Scientist: How does a binder grip a site that is partly an extended strand, mixing acidic and aromatic side chains, and partly a helical surface, mixing greasy and basic ones? The target is an Amphi-Trp domain-containing protein from Burkholderiales, and the binder is a nanobody.

Target sequence: MSGEEDFFAPPAFKPEQALLTLKRHLRDLRALQNRGDSFLLQGQVVLEFSLADGCLQARLAKRPAQRPEWDLKLCKNSADVRSLQDEIKRRLARWTDESQ

Starting nanobody: QVQLQESGGGLVQPGGSLRLSCAASGFTFEDYALSWVRQAPGEGREWVSYISYDEFGIYYADSVKGRFTIARDNVKNTLYLLMDSLKSDDTAVYYCARSNDDDNYDGVRIRIDVWGQGTQVTVSS

Predicted starting complex, target first:
């Protein structure tokens, strides 16, 4: 079989599977503790996820707090989920640097 | 040398199940998206399934949706295709393929730069 370039139409986004994959990646981040569809930093909920209307929905704390202000994110495709993961990692880096 | 080697093909009755494996070597497996592509006798190649490097993009052709499951094991450098509820229309040579793109969620492009040798799946009573 020689190397050839091929083009294909992708199927629809599956938010349930995307959430499972995202949670698996986030559990590898040592600073976070997973509780169901939520993640905690030093005992404070900083991430919350839900599924609705064919989308993955997320709340991200603007900063760790007992009652934080939340940013809402909506993922309609894999690119959105990757952007969400990158933003989570950026926030976590800021939050852990500030606590040192 | 970059290699993909499929295994697990065989003869199975309609309604049966089969698991294909694809052992990868010669490249950083975890950095690449991967696909299964099949070719029935006398027909063109049909893309079957795709899994992105980070597993956020997992896609199936309509013809196999709900029956096949793609998975990857980045520790063992192995791609899998779990095939359930097999039909005679699934008879084909199945190829493992490495993609050179991150994700193709809008259907513009999947580029394949490495192909395996293929494994025969035959579904007949």
């Amino acid at each position: 079989m020689s190397g050839e370039e091929d083009f294909f139409a992708p199927p629809a986004f599956k938010p349930e599977q995307a959430l499972l994959t995202l949670k698996r990646h986030l559990r590898d981040l040592r600073a976070l503790q997973n509780r169901g569809d939520s993640f905690l930093l030093q005992g404070q909920v900083v991430l919350e996820f839900s599924l609705a209307d064919g989308c993955l929905q997320a709340r991200l704390a603007k900063r760790p707090a007992q009652r934080p202000e939340w940013d809402l994110k909506l993922c309609k495709n894999s690119a959105d989920v990757r952007s969400l993961q990158d933003e989570i990692k950026r926030r976590l880096a800021r939050w852990t640097d500030e606590s040192q | 040398q970059v290699q993909l080697q499929e295994s697990g093909g065989g003869l199975v009755q309609p309604g049966g199940s089969l698991r294909l494996s694809c052992a990868a070597s010669g490249f950083t497996f975890e950095d690449y998206a991967l696909s299964w592509v099949r070719q029935a006798p006398g027909e063109g190649r049909e893309w079957v399934s795709y899994i992105s490097y980070d597993e956020f993009g997992i896609y199936y052709a309509d013809s196999v949706k709900g029956r096949f499951t793609i998975a990857r094991d980045n520790v063992k450098n192995t791609l899998y295709l779990l095939m359930d509820s097999l039909k005679s229309d699934d008879t084909a040579v199945y190829y493992c393929a490495r993609s050179n793109d991150d994700d193709n969620y809008d259907g513009v492009r999947i580029r394949i730069d490495v192909w395996g040798q293929g494994t025969q799946v035959t579904v007949s009573s």

Colleague: It has to satisfy charges and backbone groups while covering nonpolar surface. All structures and binding outcomes here are computed, not measured. Numbering is sequential along each chain, with no antibody scheme. The starting nanobody has no reliable pose on the target.

Scientist: With D103E and G107I in CDR3, is predicted binding tightened or loosened?

Colleague: Greatly tightened, by the look of it, so this becomes the running best. A pose emerges, yet neither new residue holds a steady target contact. Replacing flexible glycine might restrict the loop, but the contacts don't explain the gain.

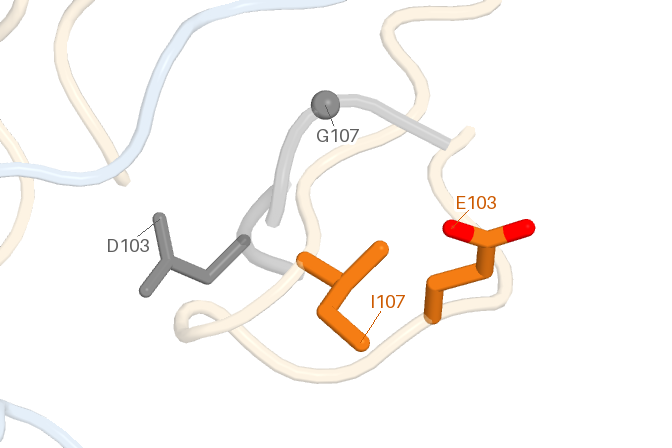
D103E and G107I, with the old binder laid onto the new pose and no target residue near enough to draw; close-ups show old side chains gray, new ones orange and target residues blue. Throughout, dashed lines are the polar contacts of just the one model drawn; the text follows the consensus of the predictions, so the two can differ.

Scientist: Would dropping the variant with A33G, F56Y, Y105P and D106T mean missing a better binder?

Colleague: Yes, it is predicted to bind better, and all four carry forward. In CDR2, Tyr56 retains phenylalanine's packing against target Thr21, Leu22, His25, Val81, Arg82 and Gln85 and its backbone hydrogen bond to Ser78, while adding a hydrogen bond to Gln85. The hydroxyl plausibly helps, though it isn't tested alone. Binder position 33 stays out of steady contact, and 105 and 106 still graze target Pro11.

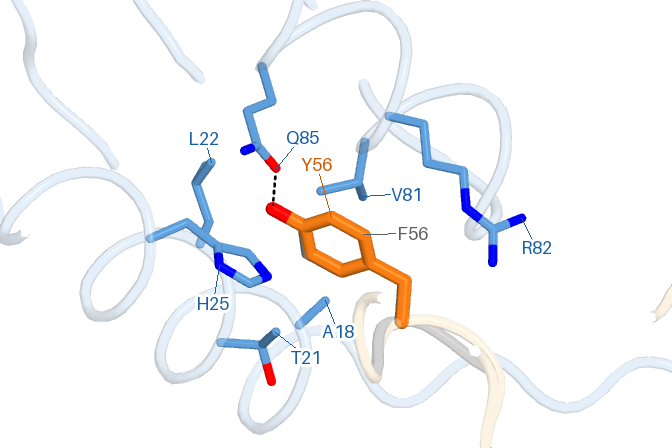
F56Y among target Thr21, Leu22, His25, Val81, Arg82 and Gln85.

Scientist: Following E55N and I112H, how does the binder compare with the running best?

Colleague: Predicted binding is far worse, with no dependable pose. Binder Glu55 in CDR2 forms a salt bridge with target Arg24, while Ile112 in CDR3 pairs backbones with target Glu5 and rests against Phe7. Removing the charge or making that nonpolar contact polar could each hurt.

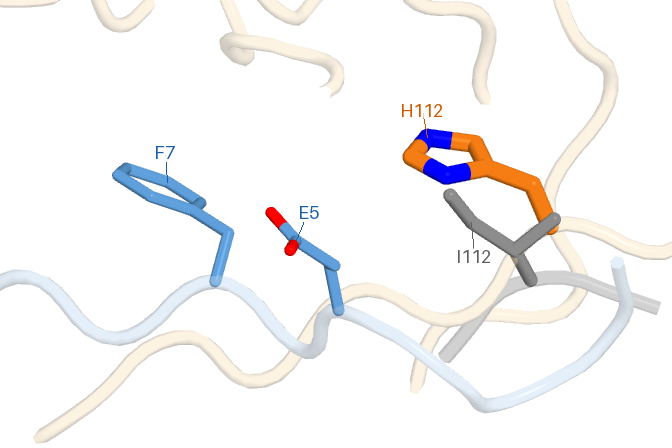
I112H beside target Glu5 and Phe7.

Scientist: Is the Y56L, I107G variant predicted to bind more strongly?

Colleague: No, it appears weaker. Leu56 keeps target Thr21, Val81 and Arg82 but loses Leu22, His25 and Gln85. Binder Ile107 lies against target Phe8 in the running best, whereas glycine only brushes Ala9 through Pro11. New contacts from binder Glu103 apparently don't repay the lost packing.

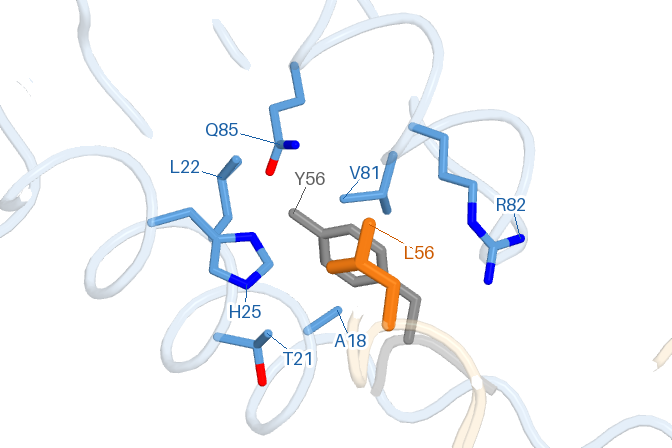
Y56L with target Thr21, Leu22, His25, Val81, Arg82 and Gln85.

Scientist: Do P105F and V108M tighten or loosen binding?

Colleague: They loosen it, in the prediction. Met108 preserves valine's backbone pairing and packing with target Ala9 but loses Pro11, so a compact, branched side chain may fit better. Phe105, like proline, merely skims target Pro11.

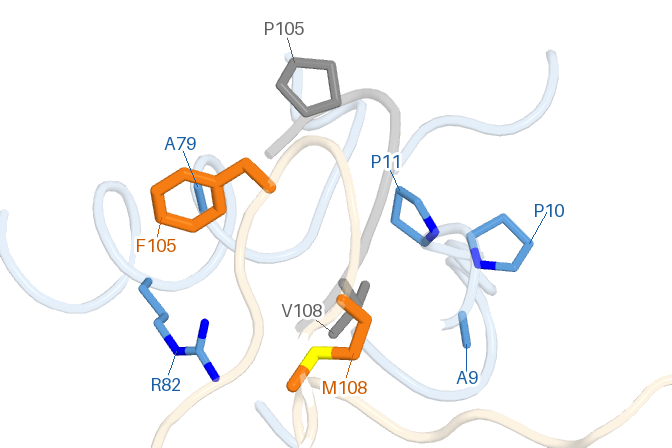
V108M and P105F near target Ala9, Pro10, Pro11, Ala79 and Arg82.

Scientist: If I drop P105I with T106M, do I miss a better binder?

Colleague: No, predicted binding declines sharply. Both positions only graze target Pro11 before and after, with Met106 also brushing Pro10. These contacts don't account for the decline.

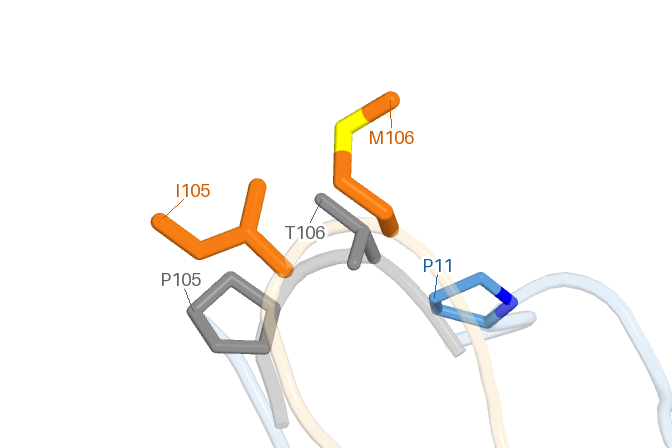
T106M and P105I near target Pro11.

Scientist: After V108K and R111Y, how does binding compare with the running best?

Colleague: It is computed to be far worse. Lys108 keeps the backbone bond to target Ala9 but loses valine's packing on Ala9 and Pro11, a nonpolar patch that probably suits a charge poorly. Tyr111 settles against target Asp6, which arginine only brushes, but binder Ile107 leaves target Phe8.

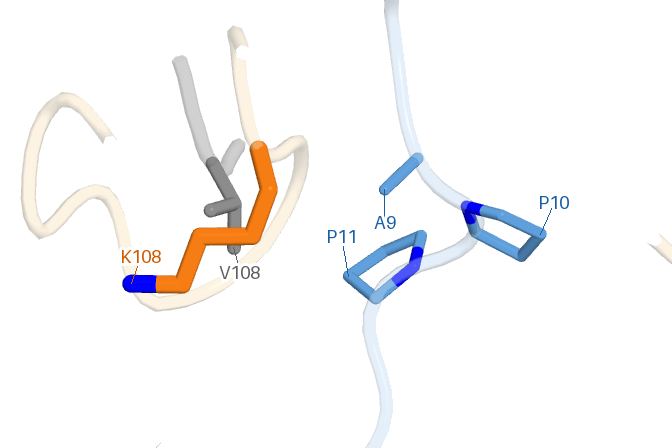
V108K beside target Ala9, Pro10 and Pro11.

Scientist: Is Y56H with I112M predicted to bind more strongly?

Colleague: No, far more weakly, and the pose becomes uncertain. Histidine offers the target helices a smaller, more polar ring, and methionine puts a flexible chain where isoleucine meets target Phe7. Either could be responsible.

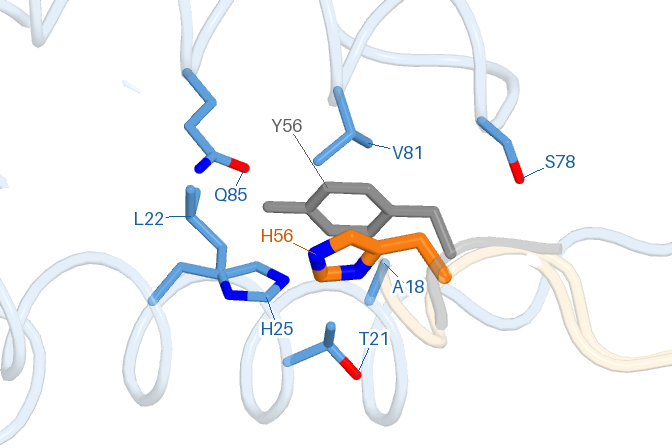
Y56H laid onto the earlier design's pose, near target Thr21, Leu22, His25, Val81 and Gln85.

Scientist: With Y53R, Y56A, R109K and I112R, is binding tightened or loosened?

Colleague: Greatly loosened in the prediction, with no reliable pose. The variant removes the Tyr56 ring and puts a charge where Ile112 meets target Phe7. It also alters binder Arg109, which bridges to target Asp6 and lies against Phe8, and binder Tyr53, which grazes target Arg82. Their effects can't be separated.

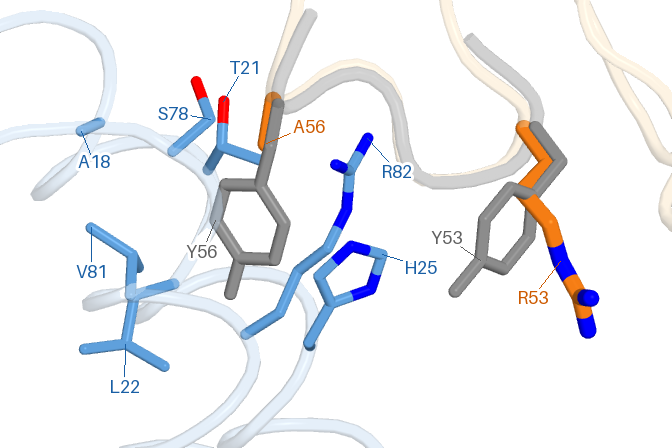
Y56A and Y53R laid onto the earlier design's pose, near target Thr21, His25, Val81 and Arg82.

Scientist: Would leaving E55H with I112N off the panel cost me a better binder?

Colleague: No, expected binding falls steeply, and no clear pose remains. Again the acid facing target Arg24 and the hydrocarbon facing target Phe7 go together, so their separate importance stays unresolved.

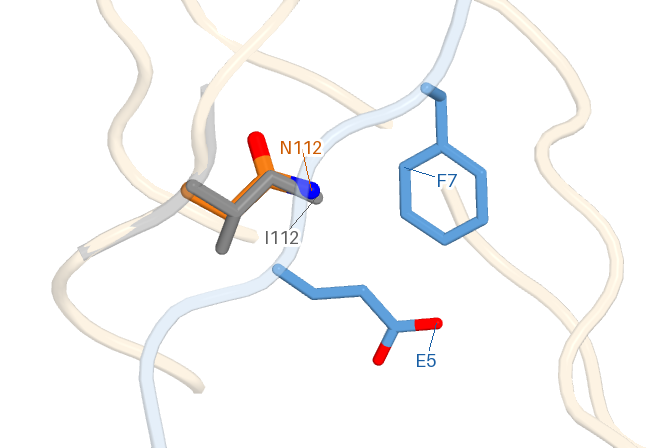
I112N laid onto the earlier design's pose, beside target Glu5 and Phe7.

Scientist: Following I107G and I112V, where does the binder stand?

Colleague: It is predicted to bind comparably, so the running best stays. Val112 keeps isoleucine's contacts with target Glu5 and Phe7, and binder Trp115 joins in on Phe7. Gly107 gives up target Phe8, so gains and losses may cancel.

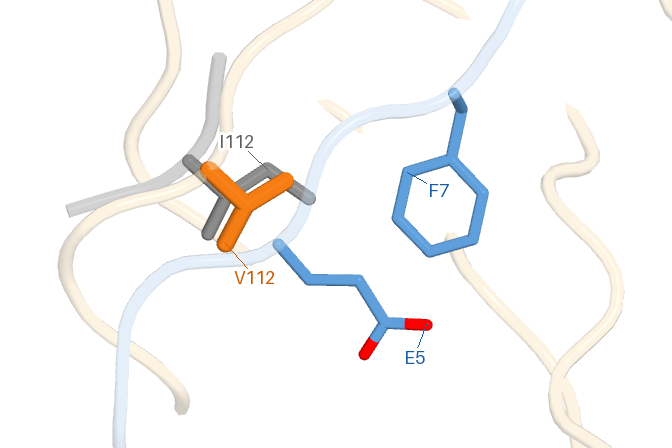
I112V beside target Glu5 and Phe7.

Scientist: Is the Y56L, T106D variant predicted to bind more strongly?

Colleague: No, it appears weaker. Leu56 again loses target Leu22, His25 and Gln85, while Asp106 grazes target Pro11 just as threonine does. The missing ring seems the likelier cause.

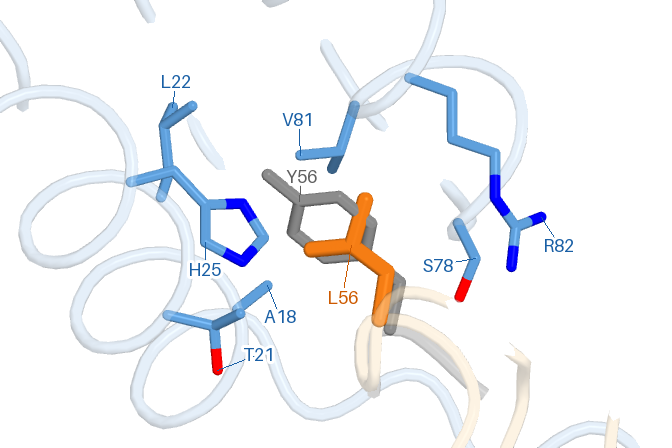
Y56L near target Thr21, Leu22, His25, Ser78, Val81 and Arg82.

Scientist: Do N104G and I112V tighten or loosen binding?

Colleague: They tighten it, by the prediction, giving a new running best. Gly104 still only skims target Pro11, and Val112 retains target Glu5 and Phe7, but binder Ile110 and Trp115 now also press against Phe7. Smaller valine may let its neighbours close in, or glycine may ease a turn.

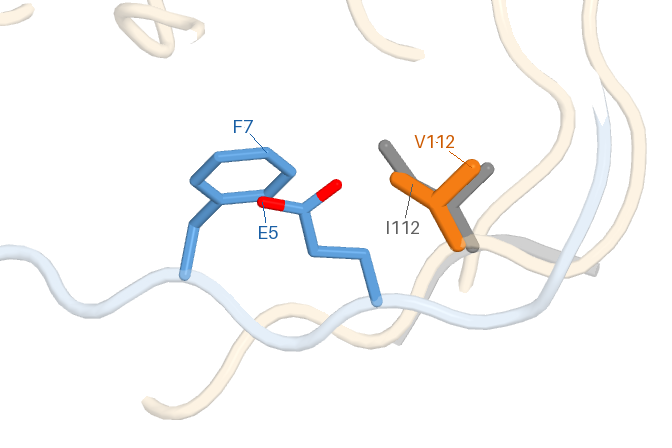
I112V with target Glu5 and Phe7.

Scientist: Suppose I drop S52D with V112I. Am I missing a better binder?

Colleague: No, predicted binding declines greatly. Asp52 turns serine's hydrogen bond with target Arg82 into a salt bridge, which need not repay the cost of stripping water from a charge. Ile112 keeps valine's contacts, but binder Ile110 loses target Phe7. Either substitution may contribute.

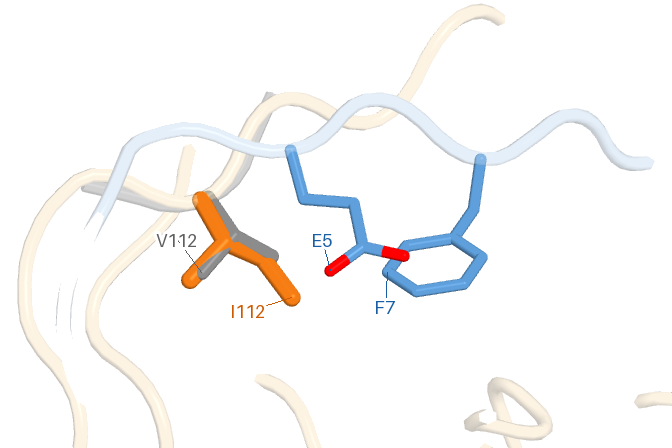
V112I beside target Glu5 and Phe7.

Scientist: Following E30S and Y56L, how does the binder compare with the running best?

Colleague: Its modelled binding is far worse. Position 30 in CDR1 has no steady contact either way. Leu56 loses packing on target Leu22 and His25 and the hydrogen bonds to Gln85 and Ser78, which probably explains more.

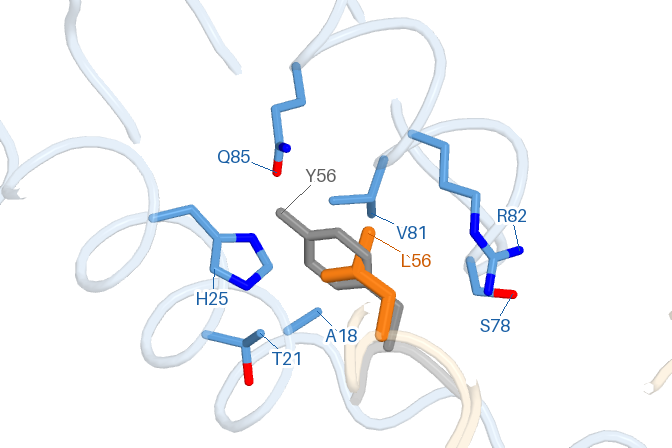
Y56L near target Thr21, His25, Ser78, Val81, Arg82 and Gln85.

Scientist: Is E30S with D102S predicted to bind more strongly?

Colleague: No, it appears comparable and isn't kept. Neither position steadily touches the target, before or after. Since E30S seems tolerated here, suspicion in the previous variant falls further on Y56L.

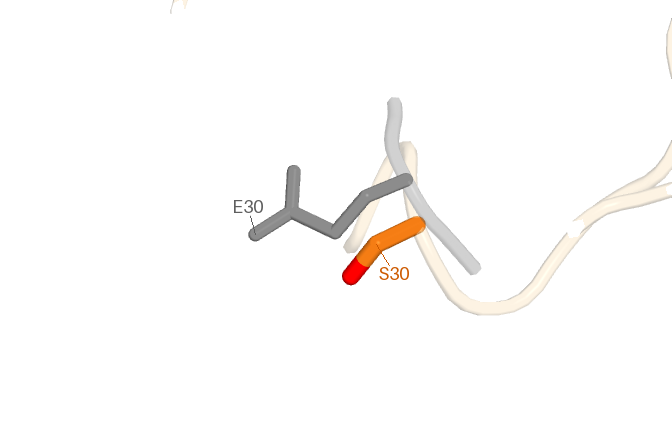
E30S, with no target residue close enough to draw.

Scientist: With L34M and D102S, is predicted binding tightened or loosened?

Colleague: Seemingly neither, and the running best stands. Neither the old nor the new residues make lasting target contacts. Binder Arg109 and Trp115 add packing on target Asp6 and Glu5, respectively, without evident benefit.

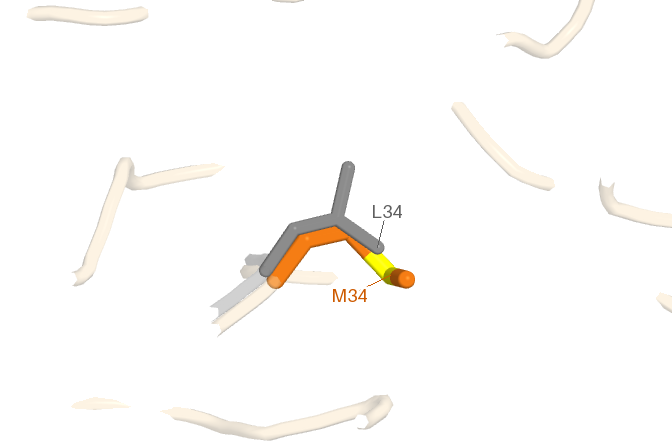
L34M, with no target residue within drawing range.

Scientist: Would dropping D101A with D102S mean missing a better binder?

Colleague: Yes, it is predicted to bind better and becomes the running best. Ala101 loses aspartate's faint contact with target Arg82, position 102 still has no steady partner, and binder Glu103 gains a salt bridge to that arginine. Removing neighbouring acids may free Glu103 to reach it. D102S also appears in two neutral variants, which points toward D101A or the combination.

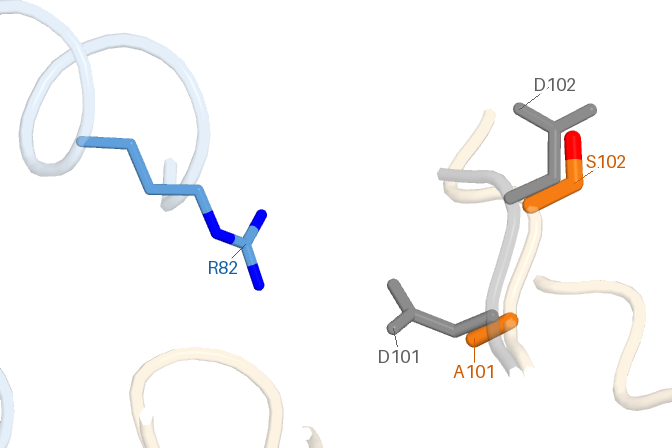
D101A and D102S near target Arg82.

Scientist: Following Y56L and I107G on this background, how does binding compare?

Colleague: It is predicted to be far worse than the running best. Leu56 keeps only target Thr21, Val81 and Arg82, Gly107 loses target Phe8, and binder Ser52 and Glu103 let go of target Arg82. New hydrogen bonds to target Ser78 apparently don't compensate.

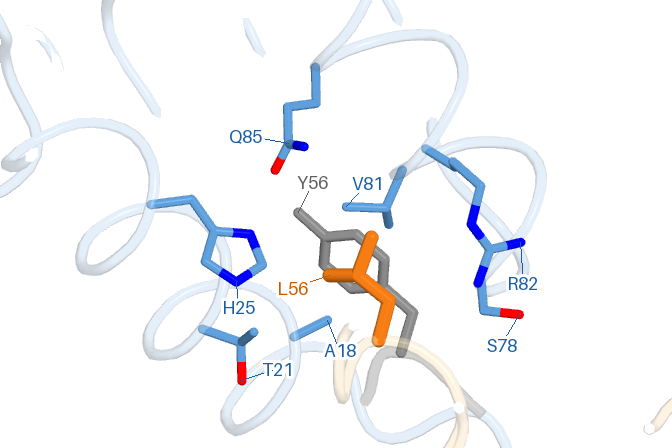
Y56L among target Thr21, His25, Ser78, Val81, Arg82 and Gln85.

Scientist: Which design is best overall?

Colleague: The one carrying A33G, F56Y, D101A, D102S, D103E, N104G, Y105P, D106T, G107I and I112V. It has a confidently modelled interface and is predicted to bind far better than the start.

Final nanobody: QVQLQESGGGLVQPGGSLRLSCAASGFTFEDYGLSWVRQAPGEGREWVSYISYDEYGIYYADSVKGRFTIARDNVKNTLYLLMDSLKSDDTAVYYCARSNASEGPTIVRIRVDVWGQGTQVTVSS

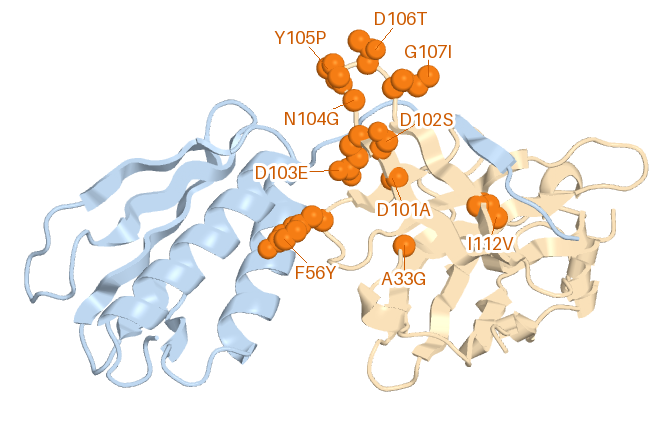
The whole final complex, with the target pale blue, the binder pale orange and side chains that differ from the start as orange spheres.

Scientist: So what does this target want from a binder?

Colleague: Along the strand, the predictions favor backbone pairing backed by branched nonpolar side chains. Binder Val108, Ile110 and Val112 pair with target Ala9, Phe7 and Glu5, respectively. Framework Val37, Arg45, Trp47 and Trp115 help enclose target Phe7, binder Ile107 and Arg109 cover target Phe8, and binder Arg109 and Arg111 balance the charge of target Asp6.

On the helices, they favor tyrosine at binder position 56, with a broad ring for packing and a hydroxyl for target Gln85. Around it, binder Glu55 meets target Arg24, while binder Asp54, Glu103 and neutral Ser52 engage target Arg82.

The predictions disfavor variants that shrink binder Tyr56, put long or charged side chains at 108, or stray from valine or isoleucine at 112, with valine seemingly preferred. Nor do they favor simply crowding more acids around target Arg82. Every variant combines substitutions, so these preferences at single positions remain inferences.